# Designing a minibinder for 3-oxoacyl-ACP synthase

The surface this 88-residue binder covers on 3-oxoacyl-ACP synthase from Bacteroidota combines hydrophobic side chains on strands and loops with charged and polar ones on neighboring helices.

Target sequence: MNYNEIKEALYTELNRLVELKIESASSSIESTTESKNSATKSTAGDKHETGRAMMERELALSISQLQKAQILKNELSKISLSRDFSKVEFGALVVTTLATYFISVGLGNIASKGEKCFAISAGSPIGQALMGRSEGEKLEFQGREIEIYQIV

Starting binder: SFVDEVEAFQDAAKEAAEEARREGGVSAAGAEQFLDGINDNWDIADPEQARSRMRESLERIVRNPAFIERVVERLSRALERALEALRQ

Backbone model:
Amino acid sequence: MNYNEIKEALYTELNRLVELKIESASSSIESTTESKNSATKSTAGDKHETGRAMMERELALSISQLQKAQILKNELSKISLSRDFSKVEFGALVVTTLATYFISVGLGNIASKGEKCFAISAGSPIGQALMGRSEGEKLEFQGREIEIYQIV
Amino acid sequence: SFVDEVEAFQDAAKEAAEEARREGGVSAAGAEQFLDGINDNWDIADPEQARSRMRESLERIVRNPAFIERVVERLSRALERALEALRQ
């Protein structure tokens, strides 16, 4: 596959992973809400920390995870696969001597169709080191020299 | 290789989340929060800060100190291997 096809495959995988996060968080909200309602009925008048208090914390966690996943989805929607890049910017796939970085969302190491990258945010340490750089440029990151071969 | 060692680190984090679910009563949402915390911080160059962040992430969802310390030690070693490979 050429790099444009590789980028498309990785972008598709990122969207798939984010959709799974949304589905998981939504399912947990539904399940936790039902359990909380049942516990409230069973323990009328209970004023001590109980299973209800634990379920309230789990619900808050699930809502937070849903909100985070929705933000990731929104960030991914801003990426155009047809855009040309003269320098590293948000939405770029950056091929280097160390690894391939997709400046997108902080989901870590991902793979699709035998191709791999690190999905990182522009604000991460490596993201900040790469931002604004051009093809052929060399940079130092954590004691290692990295050369940018291609920006897709 | 560096990429291989990062994959091993991330696999170890996934295994730790599964262990927490099986043995520690951690919800699916809690396990996801732990994994998000690990993914956000895997490229930290400061090993002690990385250990502290891992511990904090686990402490939000697991109450067993011995379990927390075993997982933190295991993940810290995996991260150190990845960072060492980065410098080769």
């Amino acid at each position: 596959m050429n790099y444009n096809e590789i980028k498309e495959a990785l972008y598709t995988e990122l969207n798939r992973l984010v959709e799974l996060k949304i589905e998981s968080a939504s399912s947990s909200i539904e399940s936790t809400t039902e359990s909380k309602n049942s516990a409230t009925k069973s323990t009328a008048g209970d004023k001590h920390e109980t299973g209800r208090a634990m379920m309230e914390r789990e619900l808050a966690l699930s809502i937070s995870q849903l909100q985070k996943a929705q933000i990731l989805k929104n960030e991914l929607s801003k990426i155009s696969l047809s855009r040309d890049f003269s320098k590293v910017e948000f939405g770029a796939l950056v091929v280097t001597t160390l690894a391939t970085y997709f400046i997108s969302v902080g989901l870590g190491n991902i793979a699709s169709k035998g191709e791999k990258c690190f999905a990182i945010s522009a604000g991460s340490p490596i993201g900040q080191a790469l931002m604004g750089r051009s093809e052929g440029e060399k940079l130092e990151f954590q004691g290692r020299e990295i050369e940018i071969y291609q920006i897709v | 290789s560096f990429v291989d060692e990062v994959e091993a680190f991330q696999d170890a984090a996934k295994e730790a989340a599964e262990e927490a679910r099986r043995e520690g009563g951690v919800s699916a949402a809690g396990a996801e929060q732990f994994l998000d915390g690990i993914n956000d911080n895997w490229d930290i160059a400061d090993p002690e800060q990385a250990r502290s962040r891992m511990r904090e992430s686990l402490e939000r969802i697991v109450r067993n100190p011995a379990f927390i310390e075993r997982v933190v030690e295991r993940l810290s070693r995996a991260l150190e291997r990845a960072l060492e490979a980065l410098r080769q």

All structures here are computed, and every effect on binding is a prediction rather than a measurement. Each change is made to the working design, the best binder so far, and judged against it.

## F2→L

Binder F2, in helix 1, rests against target L98 and F118. What would you expect F2→L to do to binding?

The prediction is a severe weakening, with no reliable placement on the target. Leucine probably cannot fill the aromatic ring's space on this hydrophobic patch. F2 stays.

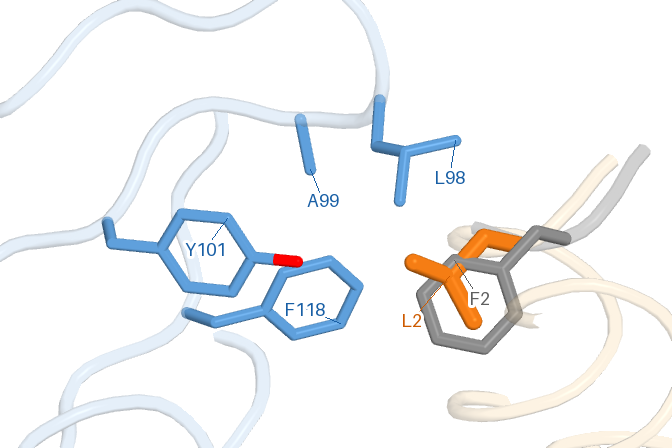
F2→L beside target L98, A99, Y101 and F118, with the old side chain gray, the new one orange and target residues blue. In every panel, a dashed line is a polar contact in that particular model; some don't hold up in repeat predictions, and the text doesn't count them.

## Q33→H, N39→E and R87→G

In helix 2, Q33 grazes target L61 and Q65, and N39 grazes G106 and L107; helix 4's R87 brushes target Q142 and R144. Do Q33→H, N39→E and R87→G qualify as an improvement?

They don't; predicted binding falls, and they are dropped. The binder's position becomes uncertain, and such faint contacts offer no explanation.

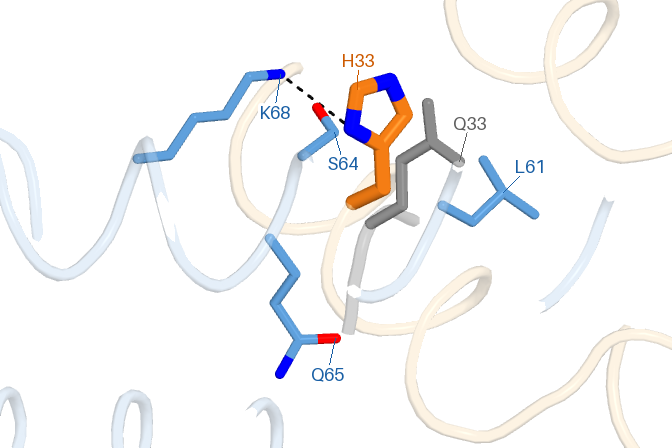
Q33→H with target L61, S64, Q65 and K68.

## D36→L and L86→A

Helix 2's D36 forms a salt bridge with target K21. Helix 4's L86 meets target L98 and Q142, and its backbone hydrogen-bonds to R144. Do D36→L and L86→A leave binding intact?

No, they impair modeled binding and are discarded. No dependable complex emerges, possibly because of the lost charge pair, the smaller hydrophobic side chain, or both.

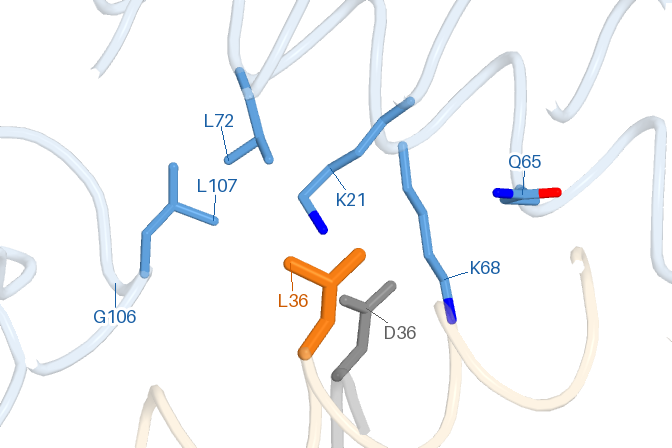
D36→L with target K21, Q65 and K68.

## E7→D, Q33→D and D36→E

Helix 1's E7 hydrogen-bonds to target N109 and pairs with K116. Binder Q33 skims target L61 and Q65, while D36 pairs with target K21. What are E7→D, Q33→D and D36→E likely to do?

Next to nothing, by prediction, so the working design stands. D7 keeps both partners, D33 pairs with target K68, and E36 loses its bridge. Binder D43 and L86 add contacts with target I126 and R144, respectively. Gains and losses may cancel.

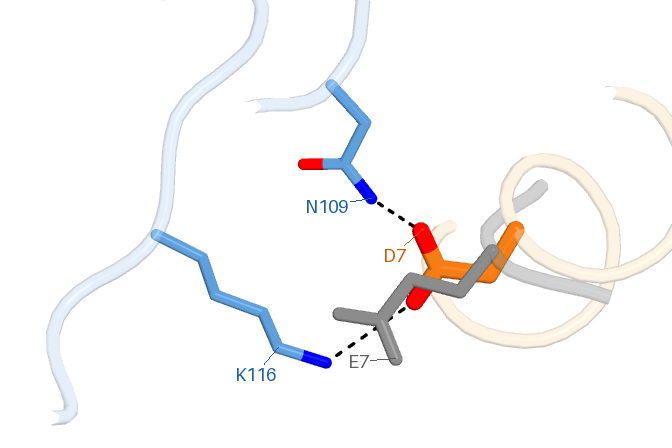
E7→D with target N109 and K116.

## E32→H, L86→F and Q88→R

Helix 2's E32 pairs with target K21 and touches Q65. Binder L86 contacts target L98, Q142 and R144, which the terminal Q88 also grazes. How would E32→H, L86→F and Q88→R affect binding?

They are expected to weaken it and are not kept. The binding arrangement is unresolved; removing E32's negative charge may contribute, though no change is isolated.

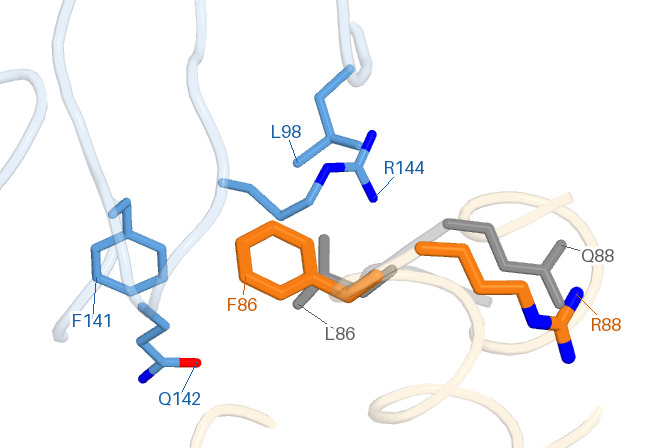
L86→F and Q88→R with target L98, F141, Q142 and R144.

## G24→D, W42→I and L86→F

Helix 1's G24 has no lasting target contact, loop residue W42 lies against target F118, and L86 meets target L98, Q142 and R144. If only improvements are worth making, do G24→D, W42→I and L86→F qualify?

They do; predicted binding rises, and all three enter the working design. F86 keeps leucine's contacts and adds packing against target F141 and R144. D24 and I42 make no stable contact, E7 loses its hydrogen bond to target N109, and D43 leaves target P125. The larger ring plausibly helps, but it also appears in the previous design, so its companions matter.

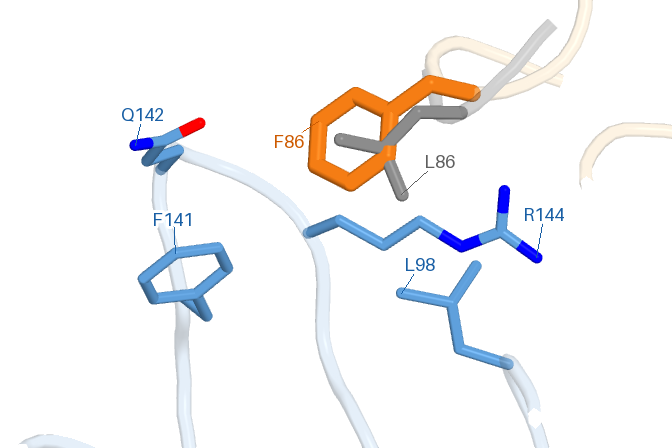
L86→F with target L98, F141, Q142 and R144.

## I38→V and R53→A

Neither I38 in helix 2 nor R53 in helix 3 consistently touches the target. Does binding survive I38→V and R53→A unharmed?

No, computed binding declines, leaving no trustworthy placement, and both are dropped. Contacts don't explain this; the binder's own fold may suffer.

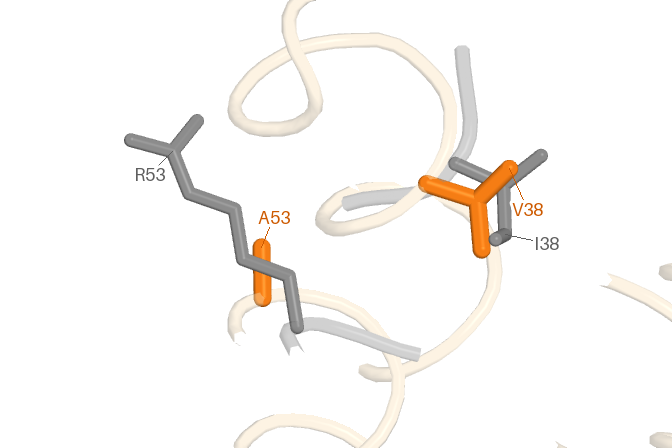
I38→V and R53→A, with no target residue close enough to draw.

## E32→Q and I38→V

Binder E32 pairs with target K21, while I38 has no regular target partner. What is the likely effect of E32→Q with I38→V?

A large predicted loss, so neither is kept. The complex is poorly defined. Neutral glutamine cannot form the salt bridge, a plausible cost, though valine may share the blame.

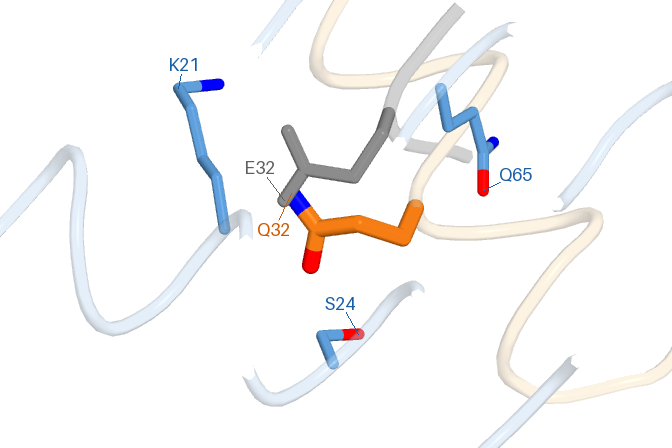
E32→Q with target K21, S24 and Q65.

## A85→D

A85, in helix 4, only brushes target R144. What, if anything, would A85→D do?

It is predicted to weaken binding greatly, so alanine stays. No credible placement appears, despite the nearby positive charge. Aspartate may destabilize the helix beside binder F86.

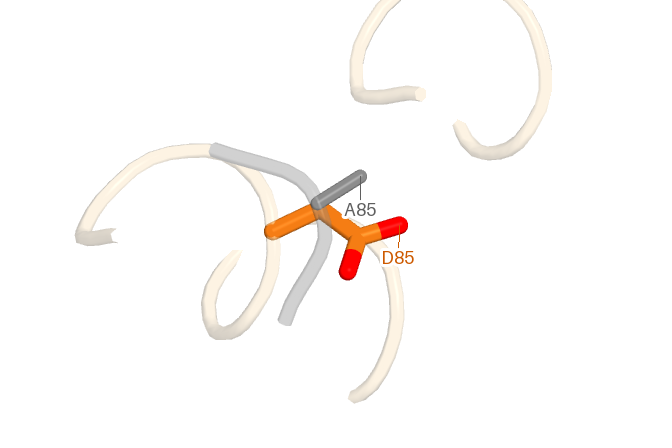
A85→D, with no target residue near enough to show.

## A28→T and E32→R

In helix 2, A28 grazes target S28 and E32 pairs with target K21. Do A28→T and E32→R earn a place?

They don't; modeled binding drops sharply, with no settled position. Arginine may repel target K21, and branched threonine may suit the helix poorly.

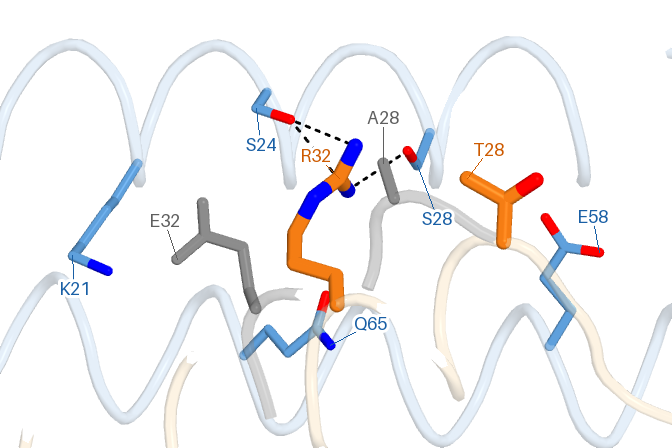
E32→R and A28→T with target K21, S24, S28, E58 and Q65.

## F2→L and A29→D

Binder F2 now rests on target L98, and helix 2's A29 on target L61 and S62. Do F2→L and A29→D preserve binding?

No, predicted binding is badly impaired and placement is unreliable; both are discarded. F2→L is already damaging alone, so the aspartate's effect is unclear.

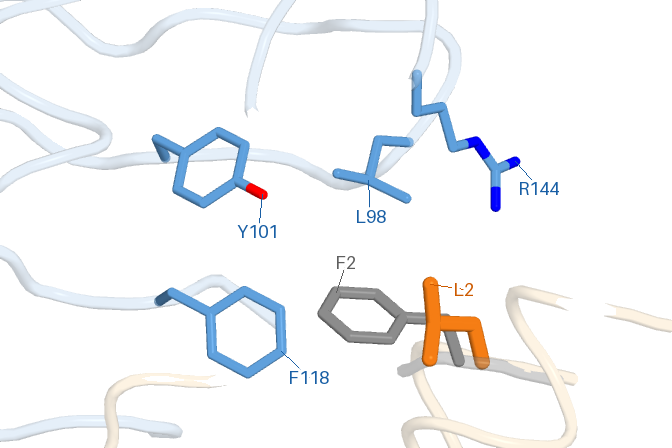
F2→L, laid onto the earlier design's pose, with target L98, Y101, F118 and R144.

## A45→I and A82→V

Loop residue A45 touches target Q142; A82, in helix 4, has no persistent target contact. What are A45→I and A82→V likely to do?

They are expected to enhance binding, and both carry forward. I45 still meets Q142 and V82 remains off the interface, while binder D43 now nestles against target P125 and I126 and hydrogen-bonds to the I126 backbone. The bulkier side chains may steady the binder's loop.

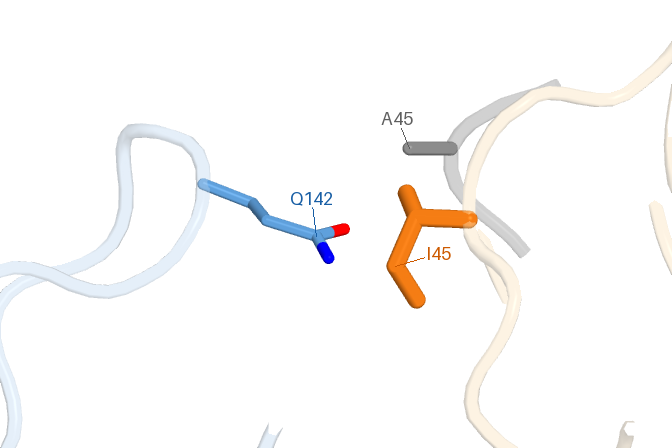
A45→I with target Q142.

## D40→L, I45→L and F86→L

Helix 2's D40 skims target G106, I45 touches target Q142, and F86 sits among target L98, F141, Q142 and R144. What would you expect from D40→L, I45→L and F86→L?

Weaker predicted binding, so none is kept. L40 and L45 make no lasting contact, and L86 gives up packing against target F141 and R144. These losses seem to outweigh binder N39's new hydrogen bond to the target's G106 backbone.

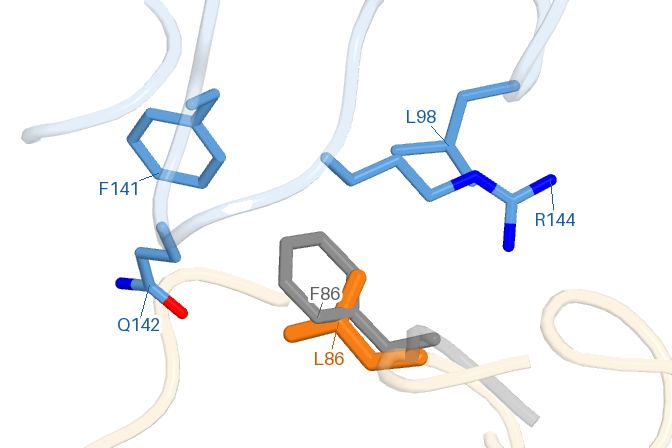
F86→L with target L98, F141, Q142 and R144.

## S27→R, D40→H and Q88→Y

Loop residue S27 hydrogen-bonds to target E58; binder D40 and Q88 graze target G106 and R144, respectively. On a budget for improvements only, do S27→R, D40→H and Q88→Y qualify?

They don't; computed binding falls steeply, and they are dropped. R27 touches E58 without the hydrogen bond, while H40 and Y88 remain peripheral. Binder A85 gains a backbone hydrogen bond to target R144, but N39 leaves target L107, and D43 loses its packing on target P125 and its bond to I126. Together, these losses probably account for the decline.

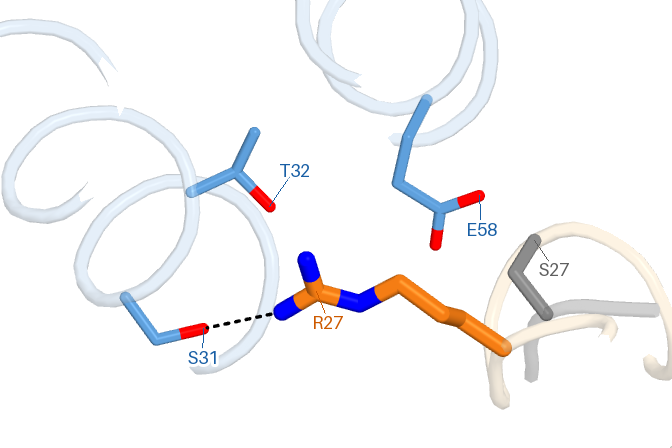
S27→R with target S31, T32 and E58.

## D40→E

Binder D40 makes only glancing contact with target G106. Does D40→E leave binding intact?

Yes, and predicted binding improves greatly, so E40 joins the working design. It still only grazes G106, but binder D43 gains a hydrogen bond to target S124. The benefit may be indirect; contacts hardly explain its size.

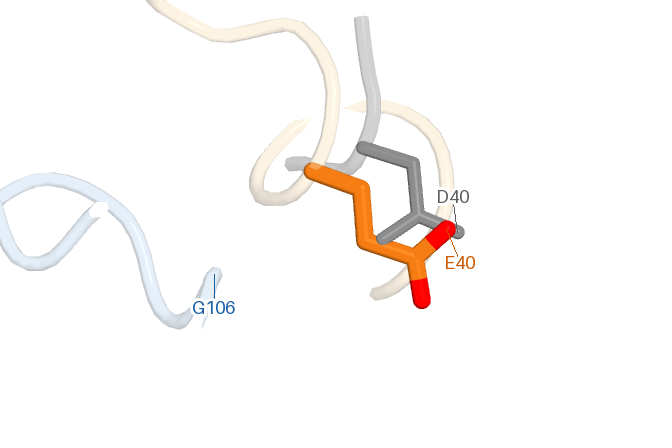
D40→E with target G106.

## Q10→E and D43→L

Helix 1's Q10 touches target N109 and hydrogen-bonds to its backbone. Loop residue D43 engages target S124, P125 and I126. What are Q10→E and D43→L likely to do?

They diminish modeled binding severely and are discarded. E10 keeps glutamine's contacts, whereas L43 loses all of aspartate's. Binder I42 and I45 also leave target G108 and Q142, despite new packing elsewhere. Leucine's side chain cannot hydrogen-bond, making it the likelier cause, though it is not tested alone.

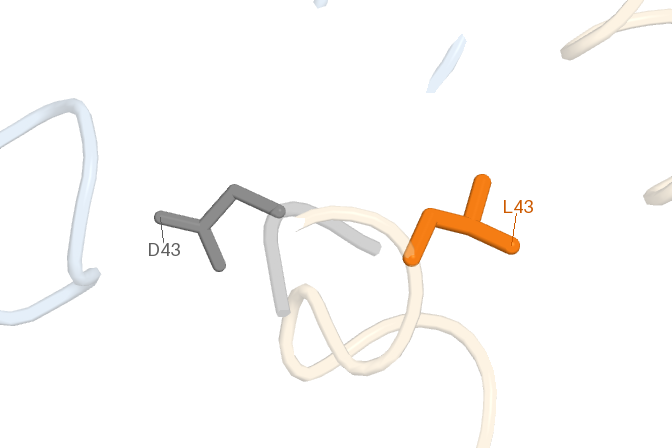
D43→L, with the old binder laid onto the new pose and no target residue close enough to draw.

## Q10→N, S27→N and I42→A

Binder Q10 hydrogen-bonds to target N109, S27 to target E58, and I42 now rests on target G108. How would Q10→N, S27→N and I42→A alter binding?

The prediction is much weaker binding, so none carries forward. N10 scarcely reaches N109, N27 touches E58 without a hydrogen bond, and A42 loses contact. Binder D43 loses its bond to target S124, although G25's backbone gains one to target R57. Side-chain length probably matters even when polarity is preserved.

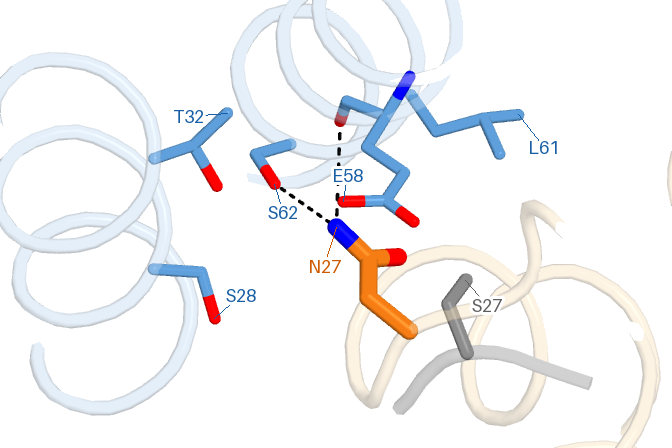
S27→N with target S28, T32, E58, L61 and S62.

## What does this target want from a binder?

The best design carries G24→D, D40→E, W42→I, A45→I, A82→V and L86→F. It is predicted to bind far better than the start, with a confidently modeled interface.

Final binder: SFVDEVEAFQDAAKEAAEEARREDGVSAAGAEQFLDGINENIDIIDPEQARSRMRESLERIVRNPAFIERVVERLSRALERVLEAFRQ

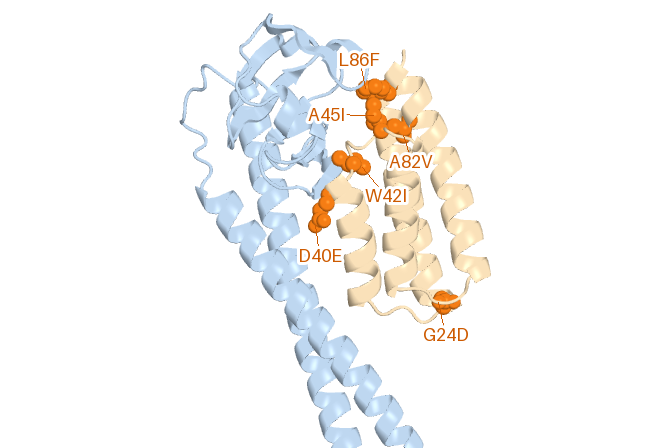
The final complex, with the target pale blue, the binder pale orange and side chains that differ from the start as orange spheres.

The predictions favor aromatic rings at both ends of the binder: F2 against target L98 and F118, and F86 among target L98, F141, Q142 and R144. They also favor acidic side chains facing target lysines, with E32 and D36 at K21 and either acid at position 7 near K116.

Hydrogen bonds appear to need the proper reach, with Q10 meeting target N109, S27 meeting target E58, and D43 meeting target S124 and I126. Around binder D43, the predictions favor glutamate at 40 and isoleucine at 42 and 45, although only glutamate's benefit is shown in isolation.

They argue most directly against leucine at binder position 2 and aspartate at 85. With less certainty, because the changes come in groups, they also disfavor removing the negative charge at 32 or 43, shortening Q10, enlarging S27 and trimming I38.